# Reshaping a minibinder against a DUF6593 protein

Our target was a DUF6593 domain-containing protein from the Agaricomycetidae, and the sequence we'll look at may be just one domain of it.

Target sequence: MASHTYELYFTGRDDPRDGCIIMGEDTKHIFFEFETSISDYMTNAQTTISSERKPVACFEWSMGGTQLGFATIGNRHFPMSNLVMPGSSASARQFCSVDGRHFEWRSCYDDPQSYDLFTYNVRIAVFRRYPQATPVGPSHGFMQYTLVHDIPLLEALMALSLNRWIDWGQRVP

The starting design, a 70-residue minibinder: MSAVERAEEIFRRAGADVESAVKDFRILLRYWRFKRDEDIMEFALEYFVKNYGLSSEERRELKRILEEER

Co-folded model of the target and the binder:
């Protein structure tokens, strides 16, 4: 396969935890949904991440405002903070994929609602906050990447969602 | 005929920019196959009417194509 840039549209609600739908327009079957619900106990919110309508991961949010909670991917259960560890600068947060590789989302200086994904000093993907109309509703952003870097897409999207929520989750409309 | 081929014929009859309309329709069809959200279907039909100049009849034809997809 020749090097090709793939694009994901971030549609649905402009809320990285609830109602966000992430889909590609290429032949790859990429269709992620982030949906947040409150448990019957009314103490913890839970975000379910689905791929092609099948649950593949979740966030279990803690009651405390300073603690995030736990993430589950398959049989892995770990603190959400592992997806947003301190990075190379105050504007960057890193995560380690299940295969041991390190990645870092860096917010963009010129557009702090946009992010670049790095491995060491190489930019391997971009997320851009960019409103556009689509036939399935407004898109609030897009992500571009290539297959050359074998990005762990689910983990990268979960980390991006947490970075966005931490930075902008309490924004006034 | 495939759903895409049927939609293409509608766009040609409407005098639309067929290449752009088909690209948009592939996005809609992919979404629809994973998530059959009636509110999104209605939004999409209005999107095609507005951006590609579909008549009321062409809108109904496009809706029928989507309803027949599983």
């Amino acid at each position: 396969m020749a090097s090709h840039t793939y694009e994901l549209y971030f549609t649905g609600r402009d809320d990285p935890r609830d109602g966000c739908i992430i889909m590609g327009e290429d032949t790859k079957h990429i269709f992620f949904e982030f949906e947040t619900s409150i448990s019957d106990y009314m103490t913890n919110a839970q975000t379910t991440i689905s791929s092609e309508r099948k649950p593949v991961a979740c966030f279990e949010w803690s009651m405390g405002g300073t603690q995030l909670g736990f993430a589950t991917i398959g049989n892995r259960h770990f603190p959400m903070s592992n997806l947003v560890m301190p990075g190379s600068s105050a504007s960057a947060r890193q995560f380690c994929s299940v295969d041991g590789r390190h990645f870092e989302w860096r917010s963009c200086y010129d557009d702090p609602q946009s992010y670049d994904l790095f491995t060491y000093n190489v930019r391997i993907a971009v997320f851009r906050r960019y409103p556009q109309a689509t036939p399935v509703g407004p898109s609030h952003g897009f992500m571009q990447y290539t297959l050359v870097h074998d990005i762990p897409l689910l983990e990268a999207l979960m980390a991006l969602s947490l970075n966005r929520w931490i930075d902008w989750g309490q924004r006034v409309p | 005929m495939s759903a895409v081929e049927r939609a293409e014929e509608i766009f040609r009859r409407a005098g639309a920019d067929v290449e752009s309309a088909v690209k948009d329709f592939r996005i809609l069809l992919r979404y629809w196959r994973f998530k059959r959200d009636e509110d999104i279907m209605e939004f999409a039909l209005e999107y095609f009417v507005k951006n590609y100049g579909l008549s009321s009849e062409e809108r109904r034809e496009l809706k029928r194509i989507l309803e027949e997809e599983r």

The site combined strand residues, including I21, M23, F31 and E33, with nearby loops carrying G24, E52, R53 and the stretch from A133 to G137. The binder approached it with its second and third helices.

The structures and outcomes here all came from computer prediction, not from experiments. Each variant was compared with the parent, meaning the best design up to that point.

## 1. I27->Q + F48->R

According to the prediction, the I27->Q + F48->R variant bound the target far worse than the parent. Both original side chains had rested against target P135. The variant had no reliable pose to inspect, but a proline ring offers a nonpolar surface, and polar glutamine and charged arginine were probably poor partners for it.

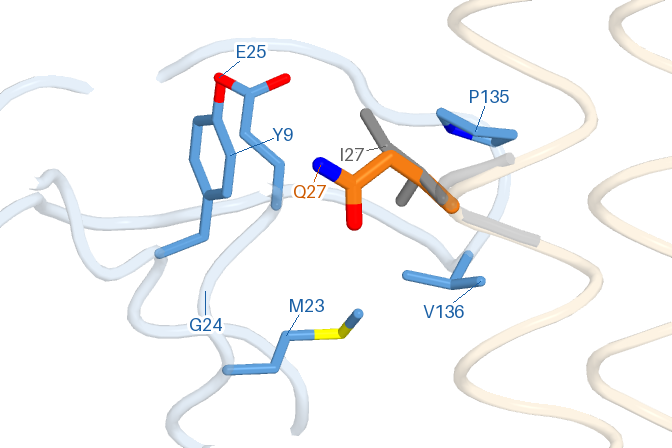
I27->Q laid onto the parent's pose near target M23 and P135, with the old side chain gray, the new one orange and target residues blue. Here and below, any dashes link polar atoms that lie close in one sampled model; the discussion ignores those that don't recur across predictions.

## 2. F34->W + K35->S

Think of F34->W + K35->S as a downgrade to predicted binding. The tryptophan still lay against target F31 and E52, and its backbone hydrogen-bonded to R53. Serine, though, hardly reached F31 and gave up the lysine's salt bridge with target E33. Binder Y31 also slipped off F31, so thinner coverage of that ring may have been the cost.

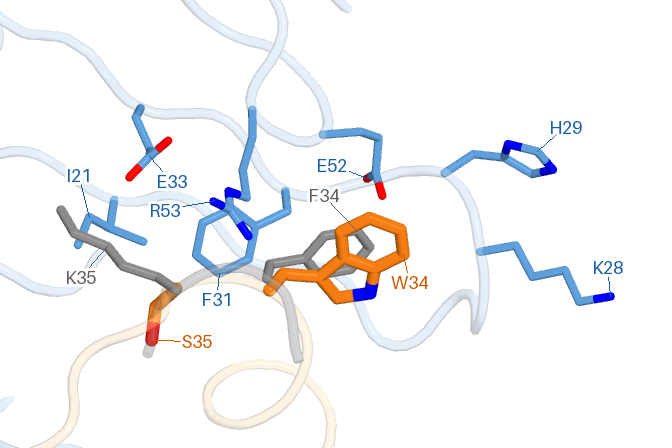
F34->W + K35->S beside target F31, E33, E52 and R53.

## 3. R30->K + K35->Y

Scoring R30->K + K35->Y suggested poorer binding. Binder R30 had stretched along target M23 through D26 and hydrogen-bonded to the G24 backbone, whereas lysine only grazed D26 and I30. The tyrosine looked comfortable, meeting target I21, F31 and R53 and hydrogen-bonding to E33. Perhaps that couldn't repay the losses at position 30, or binder Y31 again leaving target F31.

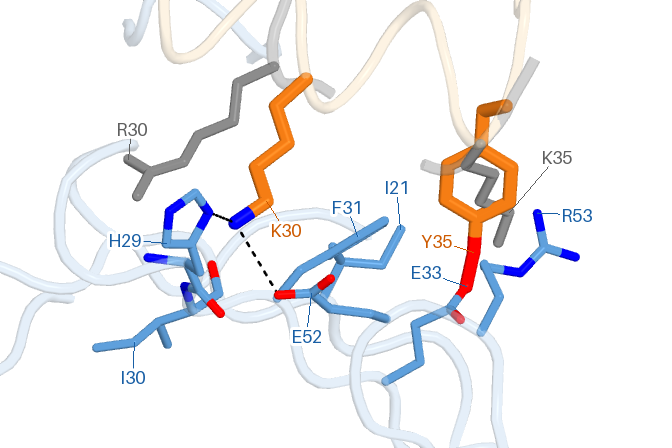
R30->K + K35->Y near target I21, I30, F31 and E33.

## 4. F34->E + I40->V

Next came F34->E + I40->V, and the predicted grip loosened sharply, leaving no trustworthy pose. Binder F34 had covered target F31 and E52, while I40 had touched V136. Valine was a modest trim. Glutamate seems the likelier culprit, since it replaced a nonpolar ring with a negative charge beside an acidic residue.

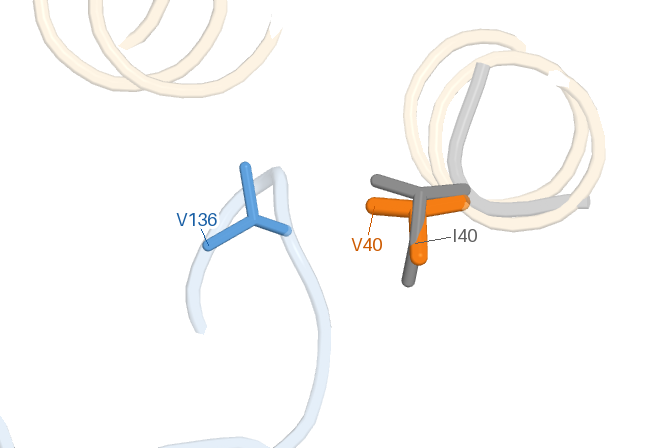
I40->V laid onto the parent's pose beside target V136.

## 5. F34->R + F43->L

The prediction had F34->R + F43->L binding far worse than the parent, and the binder couldn't be placed with confidence. Two aromatic rings went at once: one from target F31 and E52, the other from P135, V136 and G137. Arginine might have paired with target E52, but it would also have been near positive R53. Either mutation could have done the damage.

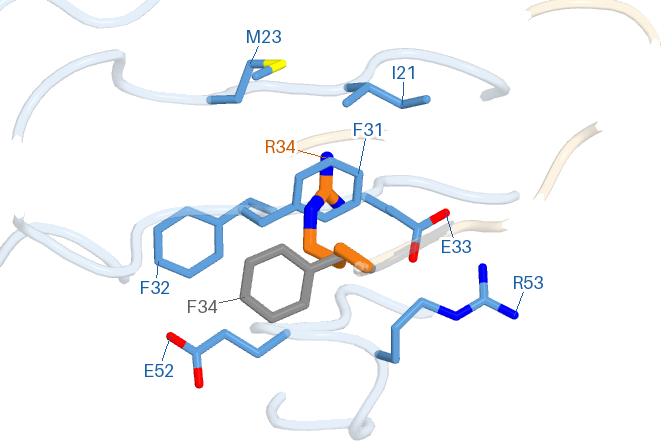
F34->R laid onto the parent's pose near target F31, E52 and R53.

## 6. F43->Y + Y47->F

You can think of F43->Y + Y47->F as an upgrade to predicted binding. In effect, a hydroxyl moved from one ring to the other. Position 43 shifted from target P135, V136 and G137 to G137 and P138, while position 47 stayed on A133, T134 and P135. Binder I27 picked up target M23, though other contacts faded, and the contacts don't clearly explain the gain. This became the parent.

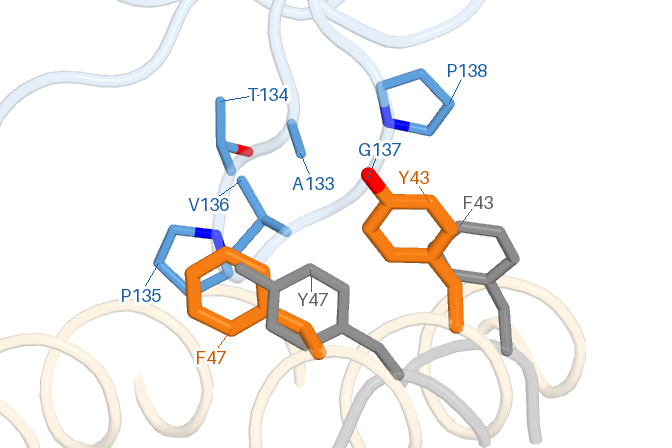
F43->Y + Y47->F along the target stretch from A133 to P138.

## 7. I27->L + Y31->W

Scoring I27->L + Y31->W pointed to much poorer binding, with no dependable pose. Binder I27 had bridged target M23 and P135, and Y31 had nestled among I21, M23, F31 and V136. Both mutations kept the side chains largely nonpolar, so shape may have been the trouble: leucine branches differently, and tryptophan needs more room.

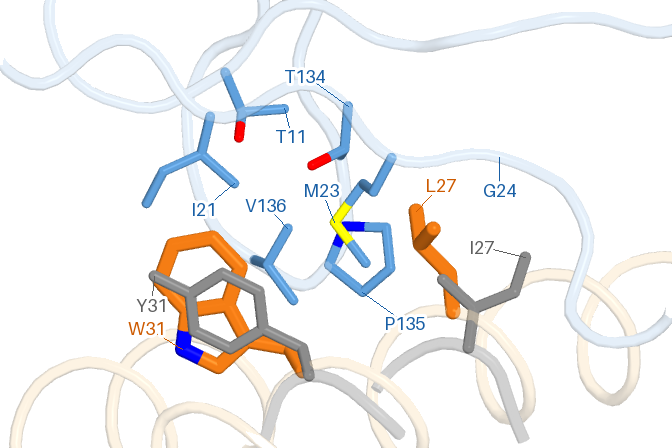
I27->L + Y31->W among target I21, M23, P135 and V136.

## 8. D24->S + Y43->L

With D24->S + Y43->L, the modelled grip became much looser. Serine touched target P135 just as aspartate had. But where the tyrosine had lain against target G137 and P138, leucine found no lasting contact. That points toward position 43, where a flat ring presumably reached a surface that leucine couldn't.

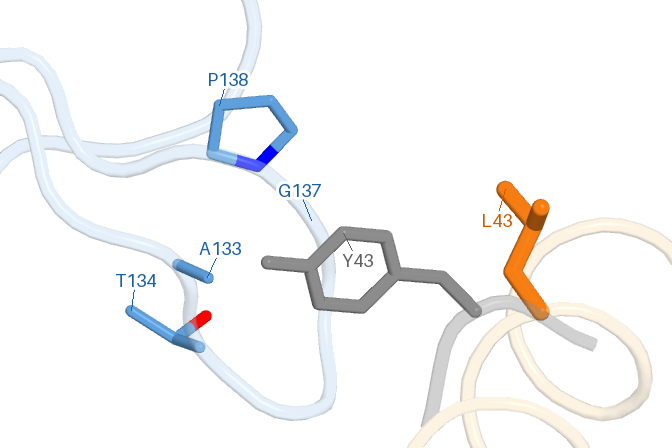
Y43->L near target G137 and P138.

## 9. K23->F + L28->F

According to the prediction, K23->F + L28->F bound far worse than the parent. Binder K23 had only brushed target D26, and L28 had only brushed P135 and V136. You might expect larger rings to fill those gaps, yet no convincing pose emerged. Crowding is one possibility, though the parent's light contacts can't settle it.

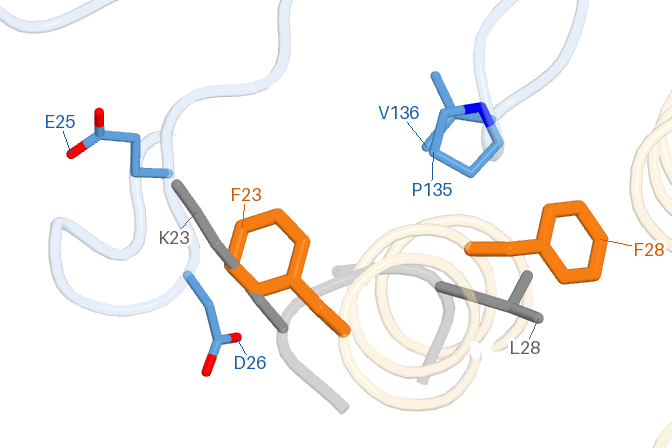
K23->F + L28->F near target D26, P135 and V136.

## 10. D24->M + R30->M

Count D24->M + R30->M as an upgrade to predicted binding. Position 24 stayed on target P135, now with a nonpolar side chain. In this parent, R30 had touched target M23 and hydrogen-bonded to H29; methionine instead leaned on H29 and I30. Binder L28 and Y43 also settled onto P135, although I27 lost its contacts. Shedding two charges may have made the interface easier to bury. Both mutations were carried forward.

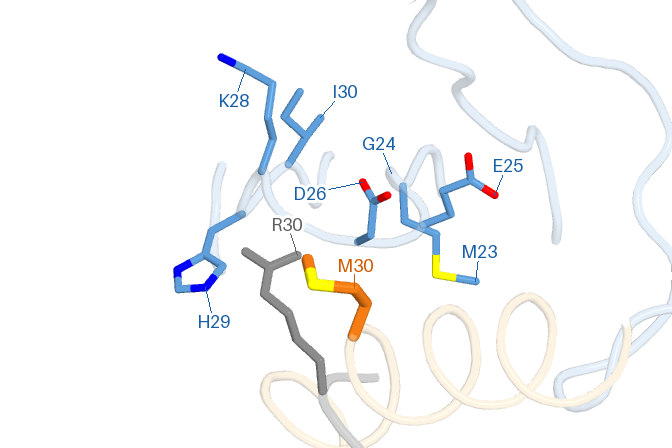
R30->M near target M23, H29 and I30.

## 11. R26->I + K35->R

Scoring R26->I + K35->R suggested essentially unchanged binding. Isoleucine kept the contact with target D26 and added E25. Arginine preserved the salt bridge to target E33 and reached I21, but also put its positive charge close to R53. Small gains and costs may have cancelled, and the parent stayed.

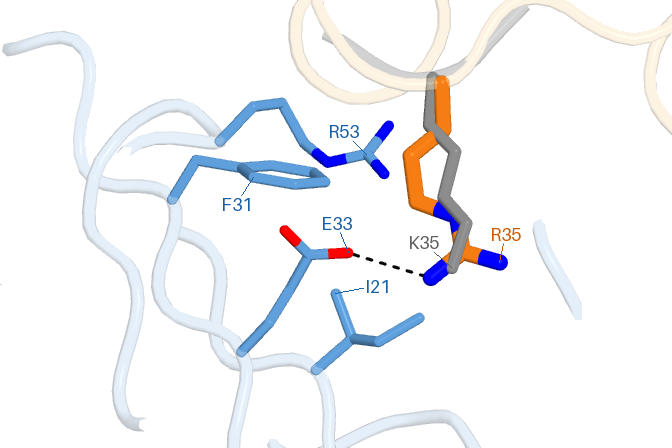
K35->R among target I21, F31, E33 and R53.

## 12. M30->Y + F34->S

The binder was next altered by M30->Y + F34->S, and its predicted grip loosened. Tyrosine reached target H29, F31 and E52, even hydrogen-bonding to E52. Meanwhile, serine scarcely met F31 and R53, where the phenylalanine had made close contact and a backbone hydrogen bond to R53. The new ring apparently couldn't make up for the one removed.

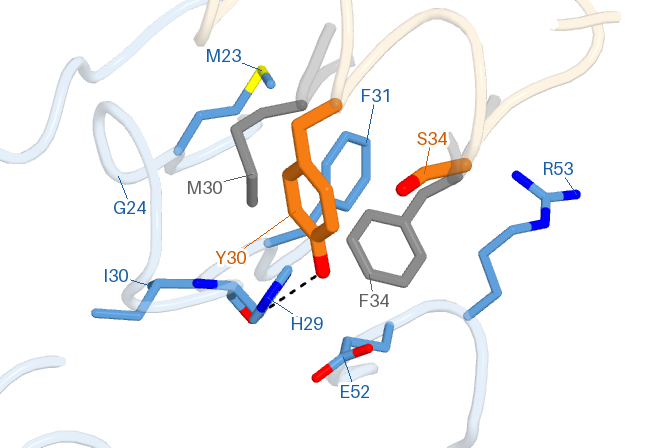
M30->Y + F34->S around target H29, F31, E52 and R53.

## 13. Y43->L + F47->R

By the prediction, Y43->L + F47->R bound far worse than the parent. Leucine again had no stable contact, giving up the tyrosine's place on target P135, V136 and G137. Arginine touched P135 and hydrogen-bonded to its backbone, but lost the phenylalanine's contacts with A133 and T134. A hydrogen bond was seemingly a poor trade for two rings covering this loop.

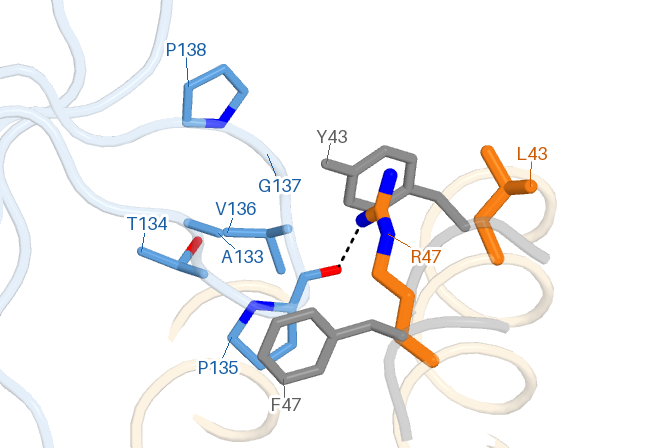
Y43->L + F47->R along the target stretch from A133 to P138.

## 14. M30->Q + F47->M

Think of M30->Q + F47->M as a large downgrade to predicted binding. Glutamine traded the methionine's packing against target H29 and I30 for contact with M23 and a hydrogen bond to the I30 backbone. At position 47, methionine kept target T134 and P135 but missed A133, and binder L28 came off P135. Losing the ring may have mattered, though these modest changes don't fully explain so large a drop.

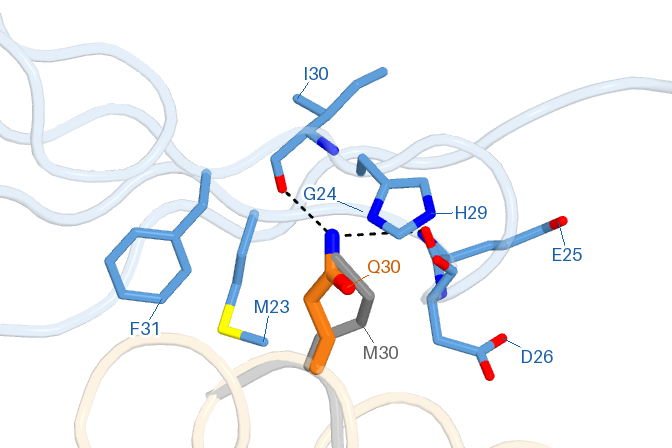
M30->Q near target M23, H29 and I30.

## 15. M30->T + I40->T

Scoring M30->T + I40->T suggested better binding. Threonine at position 30 left target H29 and I30 and hydrogen-bonded to the G24 backbone, as the original arginine once had. Position 40 only skimmed target P135 and V136, before and after. The hydrogen bond from a compact, uncharged side chain is a plausible explanation, but the mutations weren't tested apart. This became the parent.

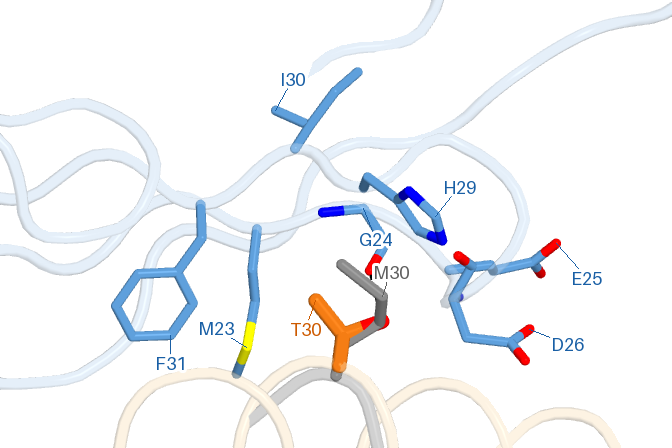
M30->T near target G24, H29 and I30.

## 16. M24->D + K35->M

After M24->D + K35->M, the predicted grip stayed about as it was. Aspartate kept target P135 but lost T134. Methionine still lay against target F31 and R53, without the salt bridge to E33. So neither binder M24 nor that salt bridge looked essential, unless the two mutations offset each other. The parent was retained.

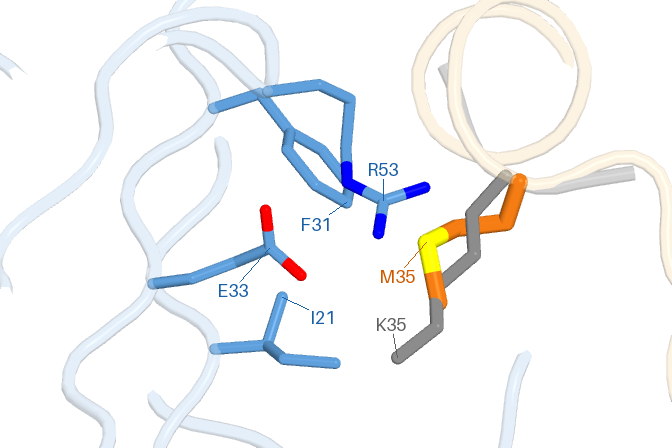
K35->M beside target F31, E33 and R53.

## 17. F34->V + K35->M

According to the prediction, F34->V + K35->M bound much like the parent. Valine maintained contact with target F31, E52 and R53, although the backbone hydrogen bond to R53 disappeared. Methionine again kept F31 and R53 while forgoing the E33 salt bridge. Nonpolar contact, even without a ring, apparently sufficed here. Neither mutation was carried forward.

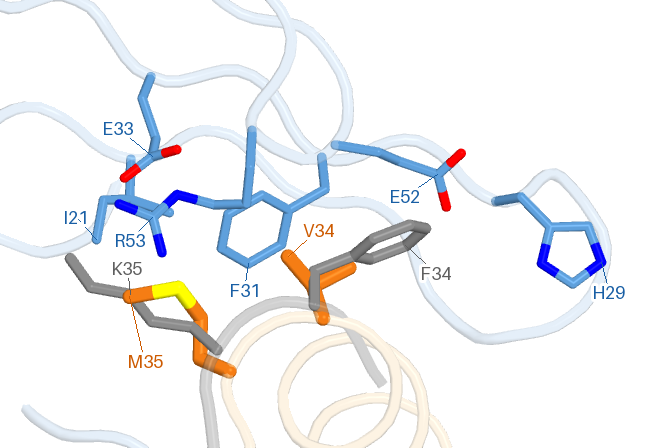
F34->V + K35->M beside target F31, E33, E52 and R53.

## What this target wants

The best design overall was variant 15, which carried D24->M + R30->T + I40->T + F43->Y + Y47->F. It was predicted to bind far better than the starting design, with a confidently modelled interface.

Final sequence: MSAVERAEEIFRRAGADVESAVKMFRILLTYWRFKRDEDTMEYALEFFVKNYGLSSEERRELKRILEEER

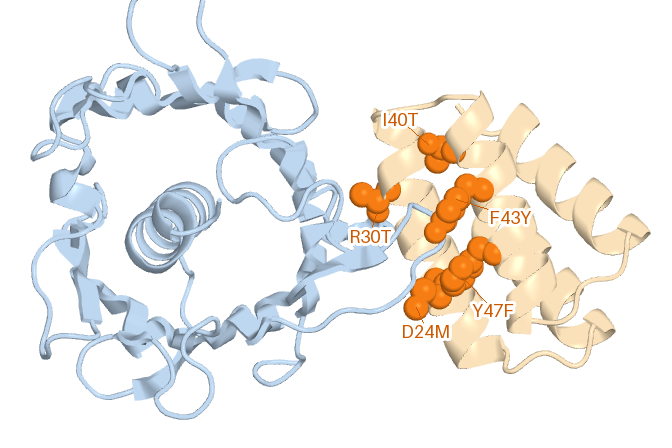
The final complex, with the target pale blue, the binder pale orange and side chains that differ from the start as orange spheres.

So what should you take away? Remembering that mutations always came in pairs, the predictions favored covering two target patches. The first was the loop around P135, met by binder M24, L28, Y43, A44, F47 and F48. Aromatic rings were favored at 43 and 47, ideally tyrosine and phenylalanine respectively. Every variant with leucine at 43, or without a ring at 47, fared far worse.

The second patch, around target M23 and F31, was met by binder I27, Y31, F34 and K35. The predictions favored leaving I27 and Y31 alone. Position 34 suited phenylalanine or valine, while variants with serine, tryptophan or a charge there lost ground. Position 35 accepted a long, flexible side chain, whether lysine, arginine or methionine, and its salt bridge appeared optional.

At the edge, the predictions favored threonine at 30, hydrogen-bonded to target G24. In the final model, binder K23 and R26 also formed salt bridges with target E7 and D26. The moves to avoid were adding bulky rings at 23 and 28 together, and trading the side chains on target P135 and F31 for polar ones in the hope that a new hydrogen bond would pay for the lost packing.